Researcher: Our target is a flavodoxin from the Terrabacteria group, possibly a single domain of it, and our binder is a nanobody.

Target: MNVLVTTASKHGATAEIGEAIAKVLNARGHATVVMAPEEVEHVDNVDAVIIGSAVYAGHWLKSAKQLIERCQAGLVGIPVWTFSSGPIGDPPKPDEDPVDVADILTAVNTTEHRLFAGKLDVDKLGFAERAIIKALRAPSGDFRDWEAIKSWANEIGAALAG

Starting binder: EVQLQASGGGLVQAGGSLRLSCAASGSTFSGLVTAWYRQSPGKERELVAKSFDGEPYYADSVKGRFTISNDAAKNTVDLQMNSLKPEDTAVYYCNAGLGFLLSTSDAEYSVWGQGTQVTVSS

Backbone model:
């Protein structure tokens, strides 16, 4: 299977989730390519797509939504899996789906969505973000559940084989 | 210490306009999710508008009438409210934060300003 993994990421943590998914799919024998959403012009030669985005303000990043608009006709005709990343802490919060996920799933004709915890790396944040972390004592660190991510990628790989 | 101060509320007749302002001290708004919420008596707090990285989002009830904007020179986040209706009567609160997966009723990892009363008379 020719598979596209594309993730919208502000600080790289969501892109690393996409890379881990692609690594699992490649190990299972699916020819999997990772591309930034801005680089995807069409999906004409793609058998399946995994689309992920970091979430800010309850929404996917603009580049992921623009990809969906640009490629909608091709996406509705192939298997699509989606994921969101953003929750932090232990347990990760918030645990609700982003407000625009329902519309995204409809636009690409899928029911597949997963919410994964993210990473809050203070070294990559600006002054205002650091001030908020200090004021609220927000948890920083890497909250990503790599076992859950790899398990989901294996489910995708099995579905594509069958 | 980050503190937000909302101002600009008041009494206005239906069809009128108000501009709310949220001033920050101890920080700027750069890189943050900013939002305005409102709460009427006996109702839950609801999202009115939010903004991240220049992209605004509005509740359906205010689309086309309200505009959220940042003024970096004044270090404020403003809410321009036009064509006001009696149902817009509420205490309005500003909010700024990290913005991962903010829900309409739960603004995780953010700071709140004090409310400012908006009253729209018929």
């Amino acid at each position: 299977m020719n598979v596209l993994v594309t993730t919208a990421s502000k600080h790289g943590a969501t892109a690393e989730i996409g890379e881990a998914i692609a690594k699992v799919l490649n190990a299972r024998g699916h020819a999997t390519v990772v591309m930034a959403p801005e680089e995807v012009e069409h999906v004409d030669n793609v058998d399946a797509v995994i689309i992920g985005s970091a979430v800010y303000a309850g929404h996917w990043l603009k580049s992921a939504k623009q990809l969906i608009e640009r490629c909608q006709a091709g996406l509705v005709g192939i298997p699509v899996w989606t994921f969101s990343s953003g929750p932090i802490g232990d347990p990760p919060k918030p645990d609700e789906d982003p407000v625009d996920v329902a519309d995204i799933l409809t636009a690409v004709n899928t029911t597949e969505h997963r919410l994964f915890a993210g990473k809050l790396d203070v070294d990559k944040l600006g002054f205002a973000e650091r001030a908020i972390i200090k004021a609220l004592r927000a948890p920083s660190g890497d909250f990503r559940d790599w076992e859950a991510i790899k398990s989901w990628a294996n489910e995708i790989g099995a579905a594509l084989a069958g | 210490e980050v503190q937000l101060q909302a101002s600009g509320g008041g009494l206005v007749q239906a069809g009128g306009s108000l501009r709310l302002s949220c001033a920050a001290s101890g920080s700027t708004f750069s890189g943050l999710v900013t939002a305005w919420y409102r709460q009427s008596p006996g109702k839950e707090r609801e999202l009115v508008a939010k903004s991240f990285d220049g992209e605004p989002y509005y509740a359906d009830s205010v689309k086309g009438r309200f505009t959220i904007s940042n003024d970096a020179a004044k270090n404020t986040v403003d809410l321009q409210m036009n064509s006001l209706k009696p149902e817009d009567t509420a205490v309005y609160y500003c909010n700024a934060g990290l913005g991962f997966l903010l829900s309409t009723s739960d603004a995780e990892y953010s700071v709140w300003g004090q409310g400012t009363q908006v009253t729209v008379s018929s």

Where does the binder sit?

Modeller: Across several target loops and the helix spanning Phe127 to Leu136. Every structure and outcome here is computed, not measured. Numbering runs sequentially along each chain, without an antibody scheme.

Researcher: Is F52Y/F100E/L102W/T104G predicted to hurt or help binding?

Modeller: It helps, and becomes the reference. In CDR2, Tyr52 keeps the ring against target Tyr56 and adds a hydrogen bond to target Lys10. In CDR3, Trp102 packs on target Ala57, which leucine only grazed. These gains may outweigh placing Glu100 near the like charge of target Glu129.

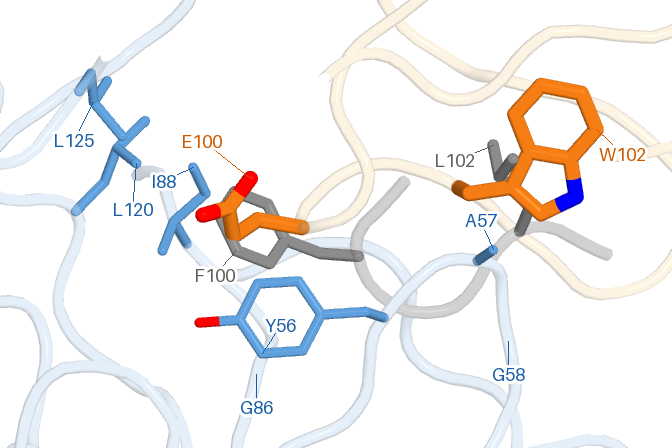
F100E and L102W by target Tyr56, Ala57 and Gly58, with old side chains gray, new ones orange and target residues blue. In every panel, a dashed line is a polar contact in that particular model; the text counts only contacts that most of the models share.

Researcher: Is L32I/D53N/G99S/Y109E expected to bind less well than the reference?

Modeller: Yes, far less well. No reliable pose emerges, so the cause is uncertain. Binder Leu32 lay against the target helix and Tyr109 against target Leu136, Ala138 and Pro139, a nonpolar patch that probably suits glutamate poorly.

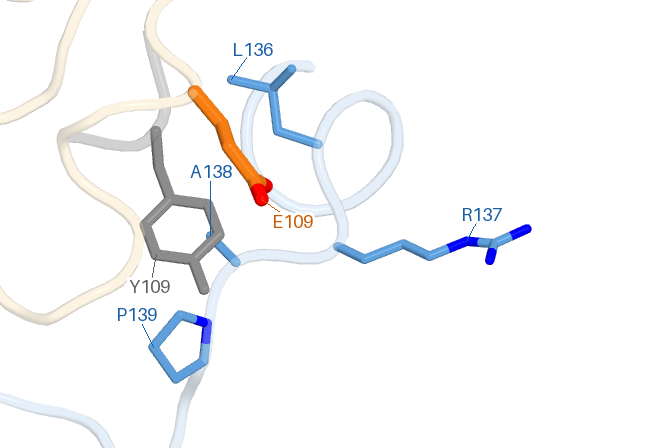
Y109E, overlaid on the reference pose, near target Leu136, Ala138 and Pro139.

Researcher: Would S27G/Y57F/V111H be a predicted gain or loss?

Modeller: A large loss. Binder Phe57 still meets target His59, but His111 gives up valine's contact with target Leu136, and Gly27 loses a faint helix contact. Losing nonpolar packing may be the cost.

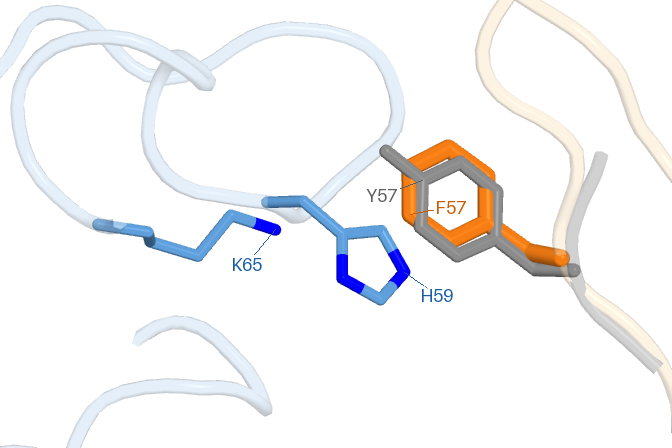
Y57F beside target His59 and Lys65.

Researcher: Would swapping the reference for G99A/S103R/D106N improve predicted binding?

Modeller: Yes, and this mutant becomes the reference. Binder Ala99 keeps the backbone hydrogen bond to target Ala57 and adds packing on target Tyr56. Where serine hardly reached, Arg103 lies along target Val55, Pro94 and Glu96, hydrogen-bonding to the Glu96 backbone. Binder Asn106 only brushes that residue, while Trp102 gains a backbone bond to target Gly58. The credit can't be divided.

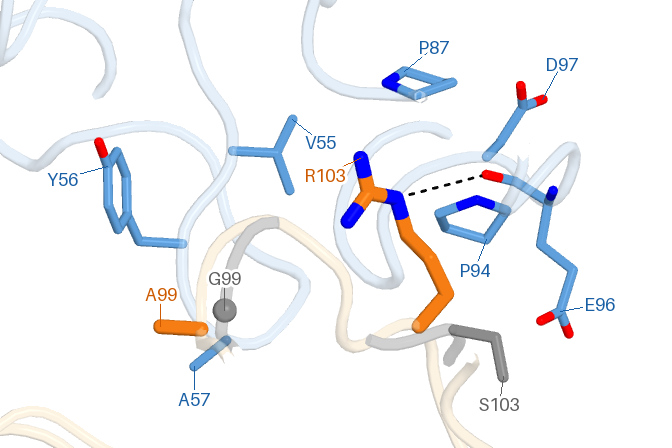
S103R and G99A among target Val55, Tyr56, Pro94 and Glu96.

Researcher: Does Y52H/E100F/L101P hurt or help in the predictions?

Modeller: It hurts. Binder His52 loses the hydrogen bond to target Lys10, Pro101 leaves target Pro94, and the Gly58 bond goes. Phe100 adds packing on target Gly86 and Leu120, apparently too little to compensate.

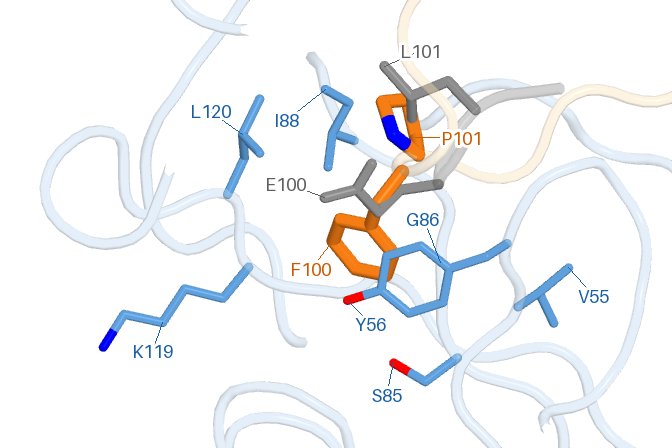
E100F and L101P near target Tyr56, Ile88 and Leu120.

Researcher: Is modelled binding weaker for A99D/E100F/R103S?

Modeller: Yes, much weaker. Binder Ser103 still hydrogen-bonds to target Glu96 but cannot reach target Val55. Asp99 keeps alanine's contacts, though a charge beside target Tyr56 may be costly. Phe100 adds nonpolar packing, yet the Gly58 bond disappears.

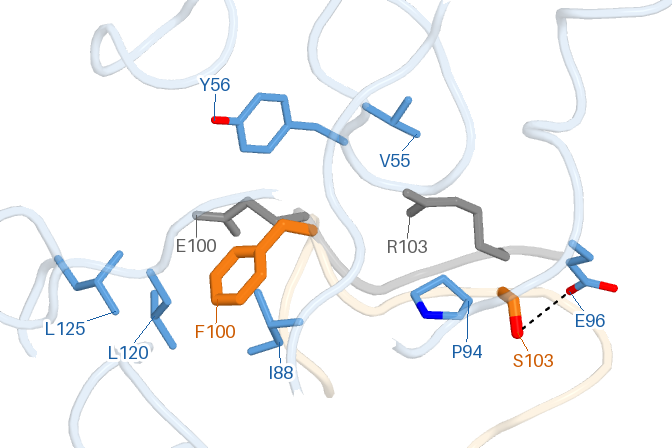
R103S and E100F near target Val55, Glu96 and Leu120.

Researcher: Is G26E/G31K/L32E/R103F a computed gain or loss?

Modeller: A loss, with a shifted pose. None of the newly charged CDR1 residues holds the target, so Leu32's helix packing is gone. Binder Phe103 packs on target Gly86 to Ile88 and Pro94, but its ring cannot supply arginine's hydrogen bond.

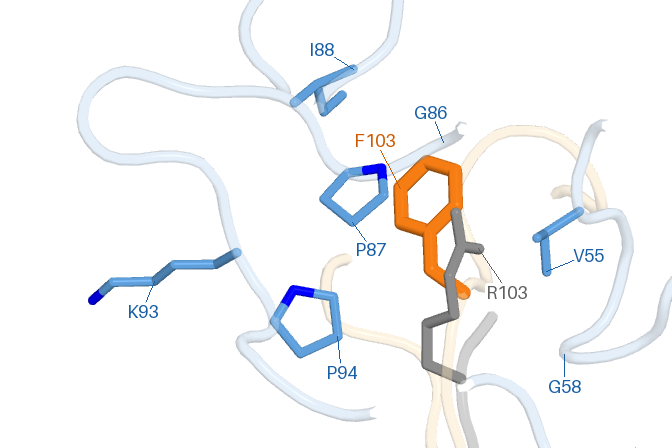
R103F near target Gly86, Ile88 and Pro94, with the reference overlaid on the new pose.

Researcher: Would G26K/K50L/Y109L improve our predicted hit?

Modeller: No, it's a major setback. Binder Lys50 hydrogen-bonded to target His59 and the Ala57 backbone, which leucine's side chain cannot do. Leu109 meets target Pro94 instead of spanning target Ile88, Ala138 and Pro139. Lys26, like the glycine before it, only skims the helix.

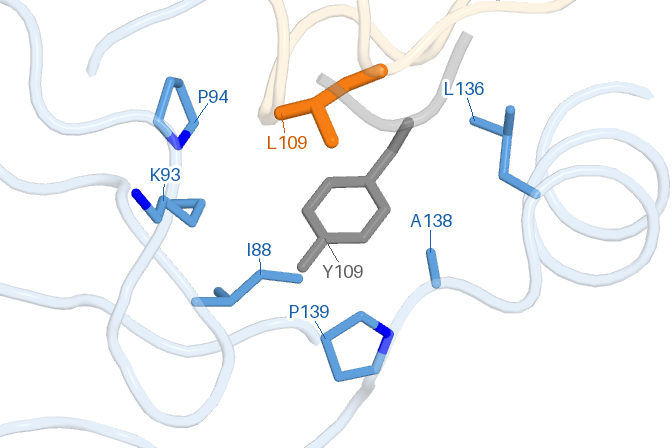
Y109L among target Ile88, Pro94, Ala138 and Pro139.

Researcher: Should we expect G26R/T28A/E108K/Y109R to hurt or help?

Modeller: To hurt badly. Of tyrosine's partners, binder Arg109 keeps only target Pro139. Lys108 leaves target Lys93 and Pro94, perhaps repelled by the lysine. The CDR1 positions had little contact to lose.

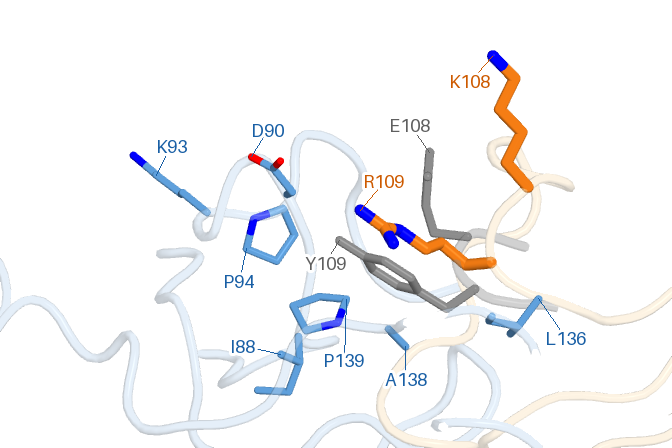
Y109R and E108K near target Lys93, Pro94 and Pro139.

Researcher: Does S27E/Y52M/R103E bind less well in the model?

Modeller: Yes, by a wide margin, and the pose moves. Binder Glu27 gains packing on target Ala128, but Met52 loses the Lys10 bond. Glu103 retains only target Pro94, plausibly because an acid is unwelcome near target Glu96 and Asp97.

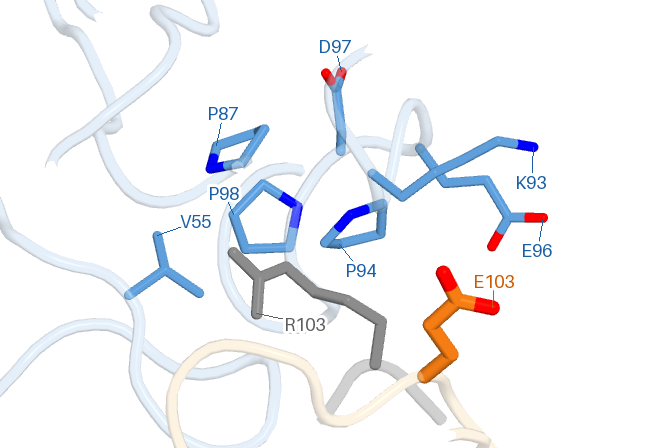
R103E near target Pro94, Glu96 and Asp97.

Researcher: Would S30D/E100F/L101Y/N106D be a gain or a loss in expected binding?

Modeller: A loss. Binder Phe100 trades target Tyr56 for Ile88 and Leu120, while the bulkier Tyr101 loses target Ile88. The aspartates contribute almost no contact, and the Gly58 bond breaks, suggesting that CDR3 sits less snugly.

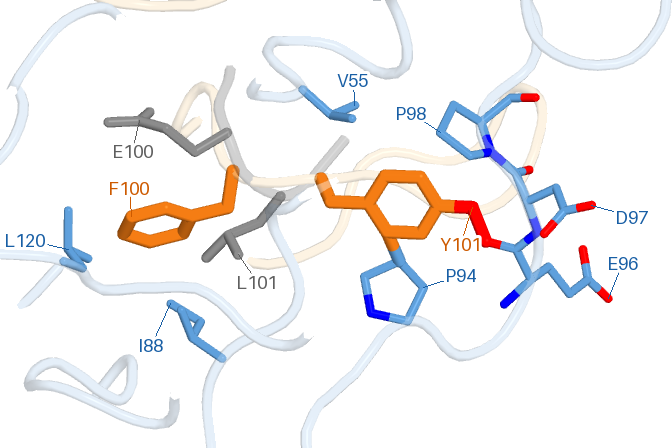
L101Y and E100F near target Ile88, Pro94 and Leu120.

Researcher: Would moving to L32R/A99M/E100D/S110E be a predicted improvement?

Modeller: No, a severe setback, without a trustworthy pose to explain it. Binder Arg32 puts a charge where leucine met target Ile132, and Met99 may crowd target Tyr56, but both are guesses.

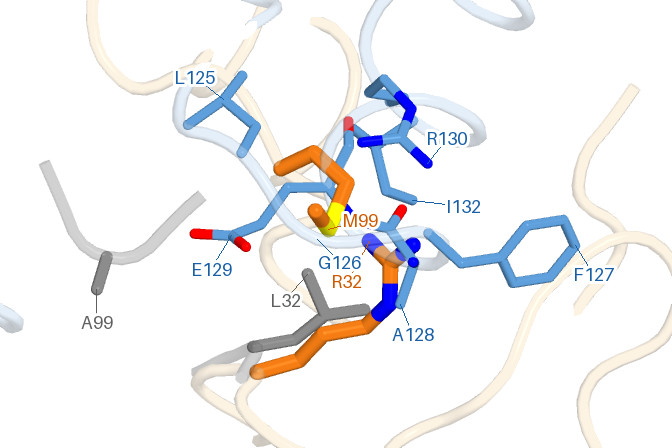
L32R and A99M, overlaid on the reference pose, with target Ala128, Glu129 and Ile132.

Researcher: Does T28M/L32Y/L98W/N106R hurt or help computed binding?

Modeller: It hurts greatly, although binder Arg106 forms a salt bridge with target Asp95. Trp98 keeps leucine's partners, target Leu120, Ile132 and Ile133, but Tyr32 slides toward target Leu136 and Met28 loses touch. The pose shifts, perhaps to accommodate the larger rings.

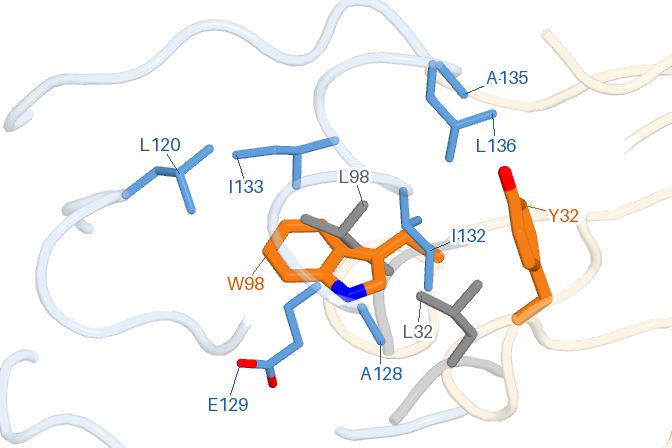
L98W and L32Y against target Leu120, Ile132 and Leu136.

Researcher: Is A96G/E100D/S110K/V111A predicted to bind less well?

Modeller: Yes, far less well, and its placement is too uncertain to read. Trimming binder Ala96 and Val111 could thin the packing on target Ile132, and the shorter Asp100 might miss target Tyr56.

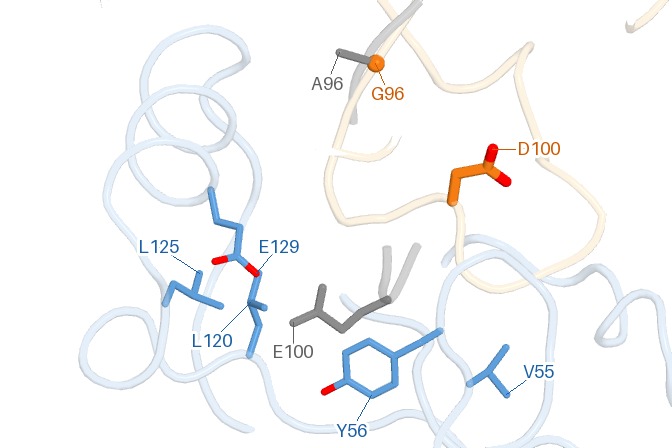
E100D and A96G, overlaid on the reference pose, with target Tyr56, Leu120 and Glu129.

Researcher: Is L32P/Y52N/E108G a modelled gain or loss?

Modeller: A heavy loss, with an altered pose. Binder Pro32 keeps leucine's helix contacts, but Asn52 loses the Lys10 bond and scarcely reaches target Tyr56. Gly108 lets go of target Lys93 and Pro94. The smaller side chains probably leave gaps.

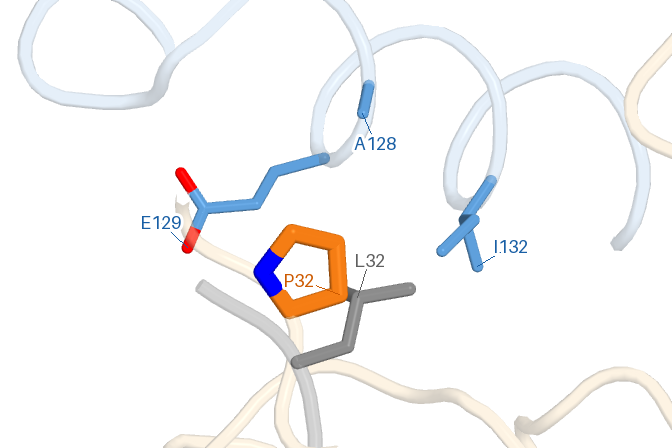
L32P against target Ala128, Glu129 and Ile132.

Researcher: Would T28S/G104S/S110T improve on the reference's predicted binding?

Modeller: No, it's a setback. These positions touch the target only lightly before and after, so their own contacts don't explain it. Elsewhere, binder Leu101, Trp102 and Arg103 each lose an interaction, so Gly104 may help shape the loop.

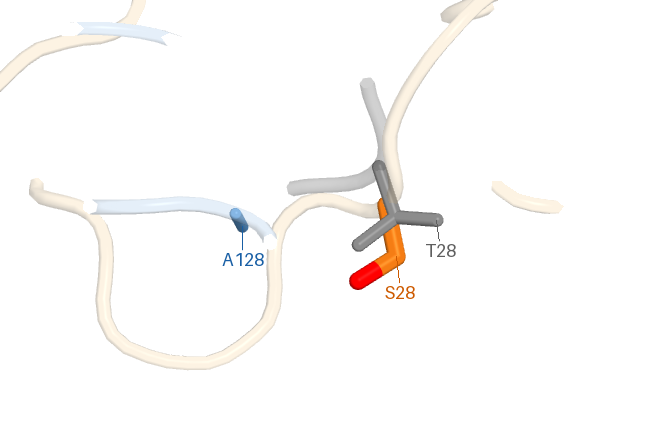
T28S beside target Ala128.

Researcher: Is A99P/E100F/R103S/G104T predicted to hurt or help?

Modeller: It hurts. Binder Pro99 preserves alanine's contacts, and Phe100 leaves target Tyr56 for Ile88, Leu120 and Leu125. Ser103 again misses target Val55, Thr104 merely brushes target Glu96, and the Gly58 bond is lost, possibly through a change in loop shape.

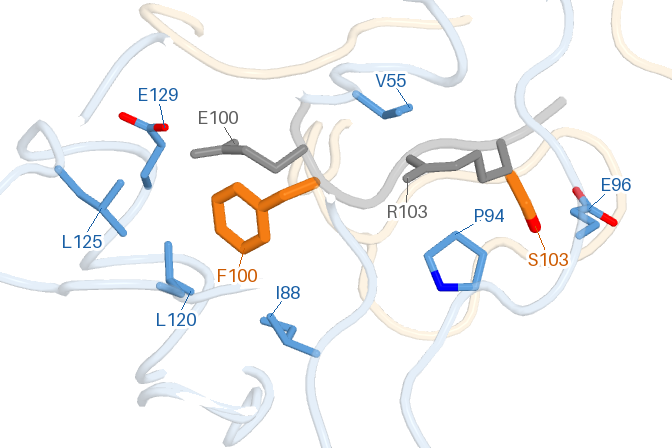
E100F and R103S near target Val55, Glu96, Leu120 and Leu125.

Researcher: Which design comes out best?

Modeller: The one carrying F52Y/G99A/F100E/L102W/S103R/T104G/D106N. It is predicted to bind far better than the start, with a confidently modelled interface.

Final binder: EVQLQASGGGLVQAGGSLRLSCAASGSTFSGLVTAWYRQSPGKERELVAKSYDGEPYYADSVKGRFTISNDAAKNTVDLQMNSLKPEDTAVYYCNAGLAELWRGSNAEYSVWGQGTQVTVSS

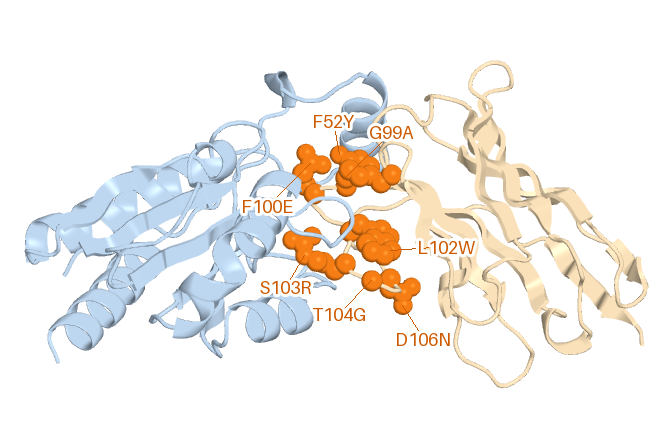
The final complex, target pale blue and binder pale orange, with side chains that differ from the start as orange spheres.

Researcher: What does this target want from a binder?

Modeller: The predictions favor modest nonpolar side chains against the target helix around Ile132: binder Val2, Leu32, Leu98 and Val111. At the target loop from Tyr56 to His59, they favor hydrogen bonds from binder Lys50 and the backbones of Ala99 and Trp102, with Tyr52 also reaching target Lys10. On the target's proline-bearing loops, they favor binder Leu101, Glu108, the broad ring of Tyr109, and Arg103, which offers both length and a hydrogen-bond donor.

They disfavor charge or bulk at binder position 32, replacing Tyr52 or Tyr109, and shortening Arg103 or reversing its charge. Glu100 stays despite the nearby like charge, since no mutant restoring phenylalanine comes out ahead. All these changes come in groups, so each single-position preference remains an inference.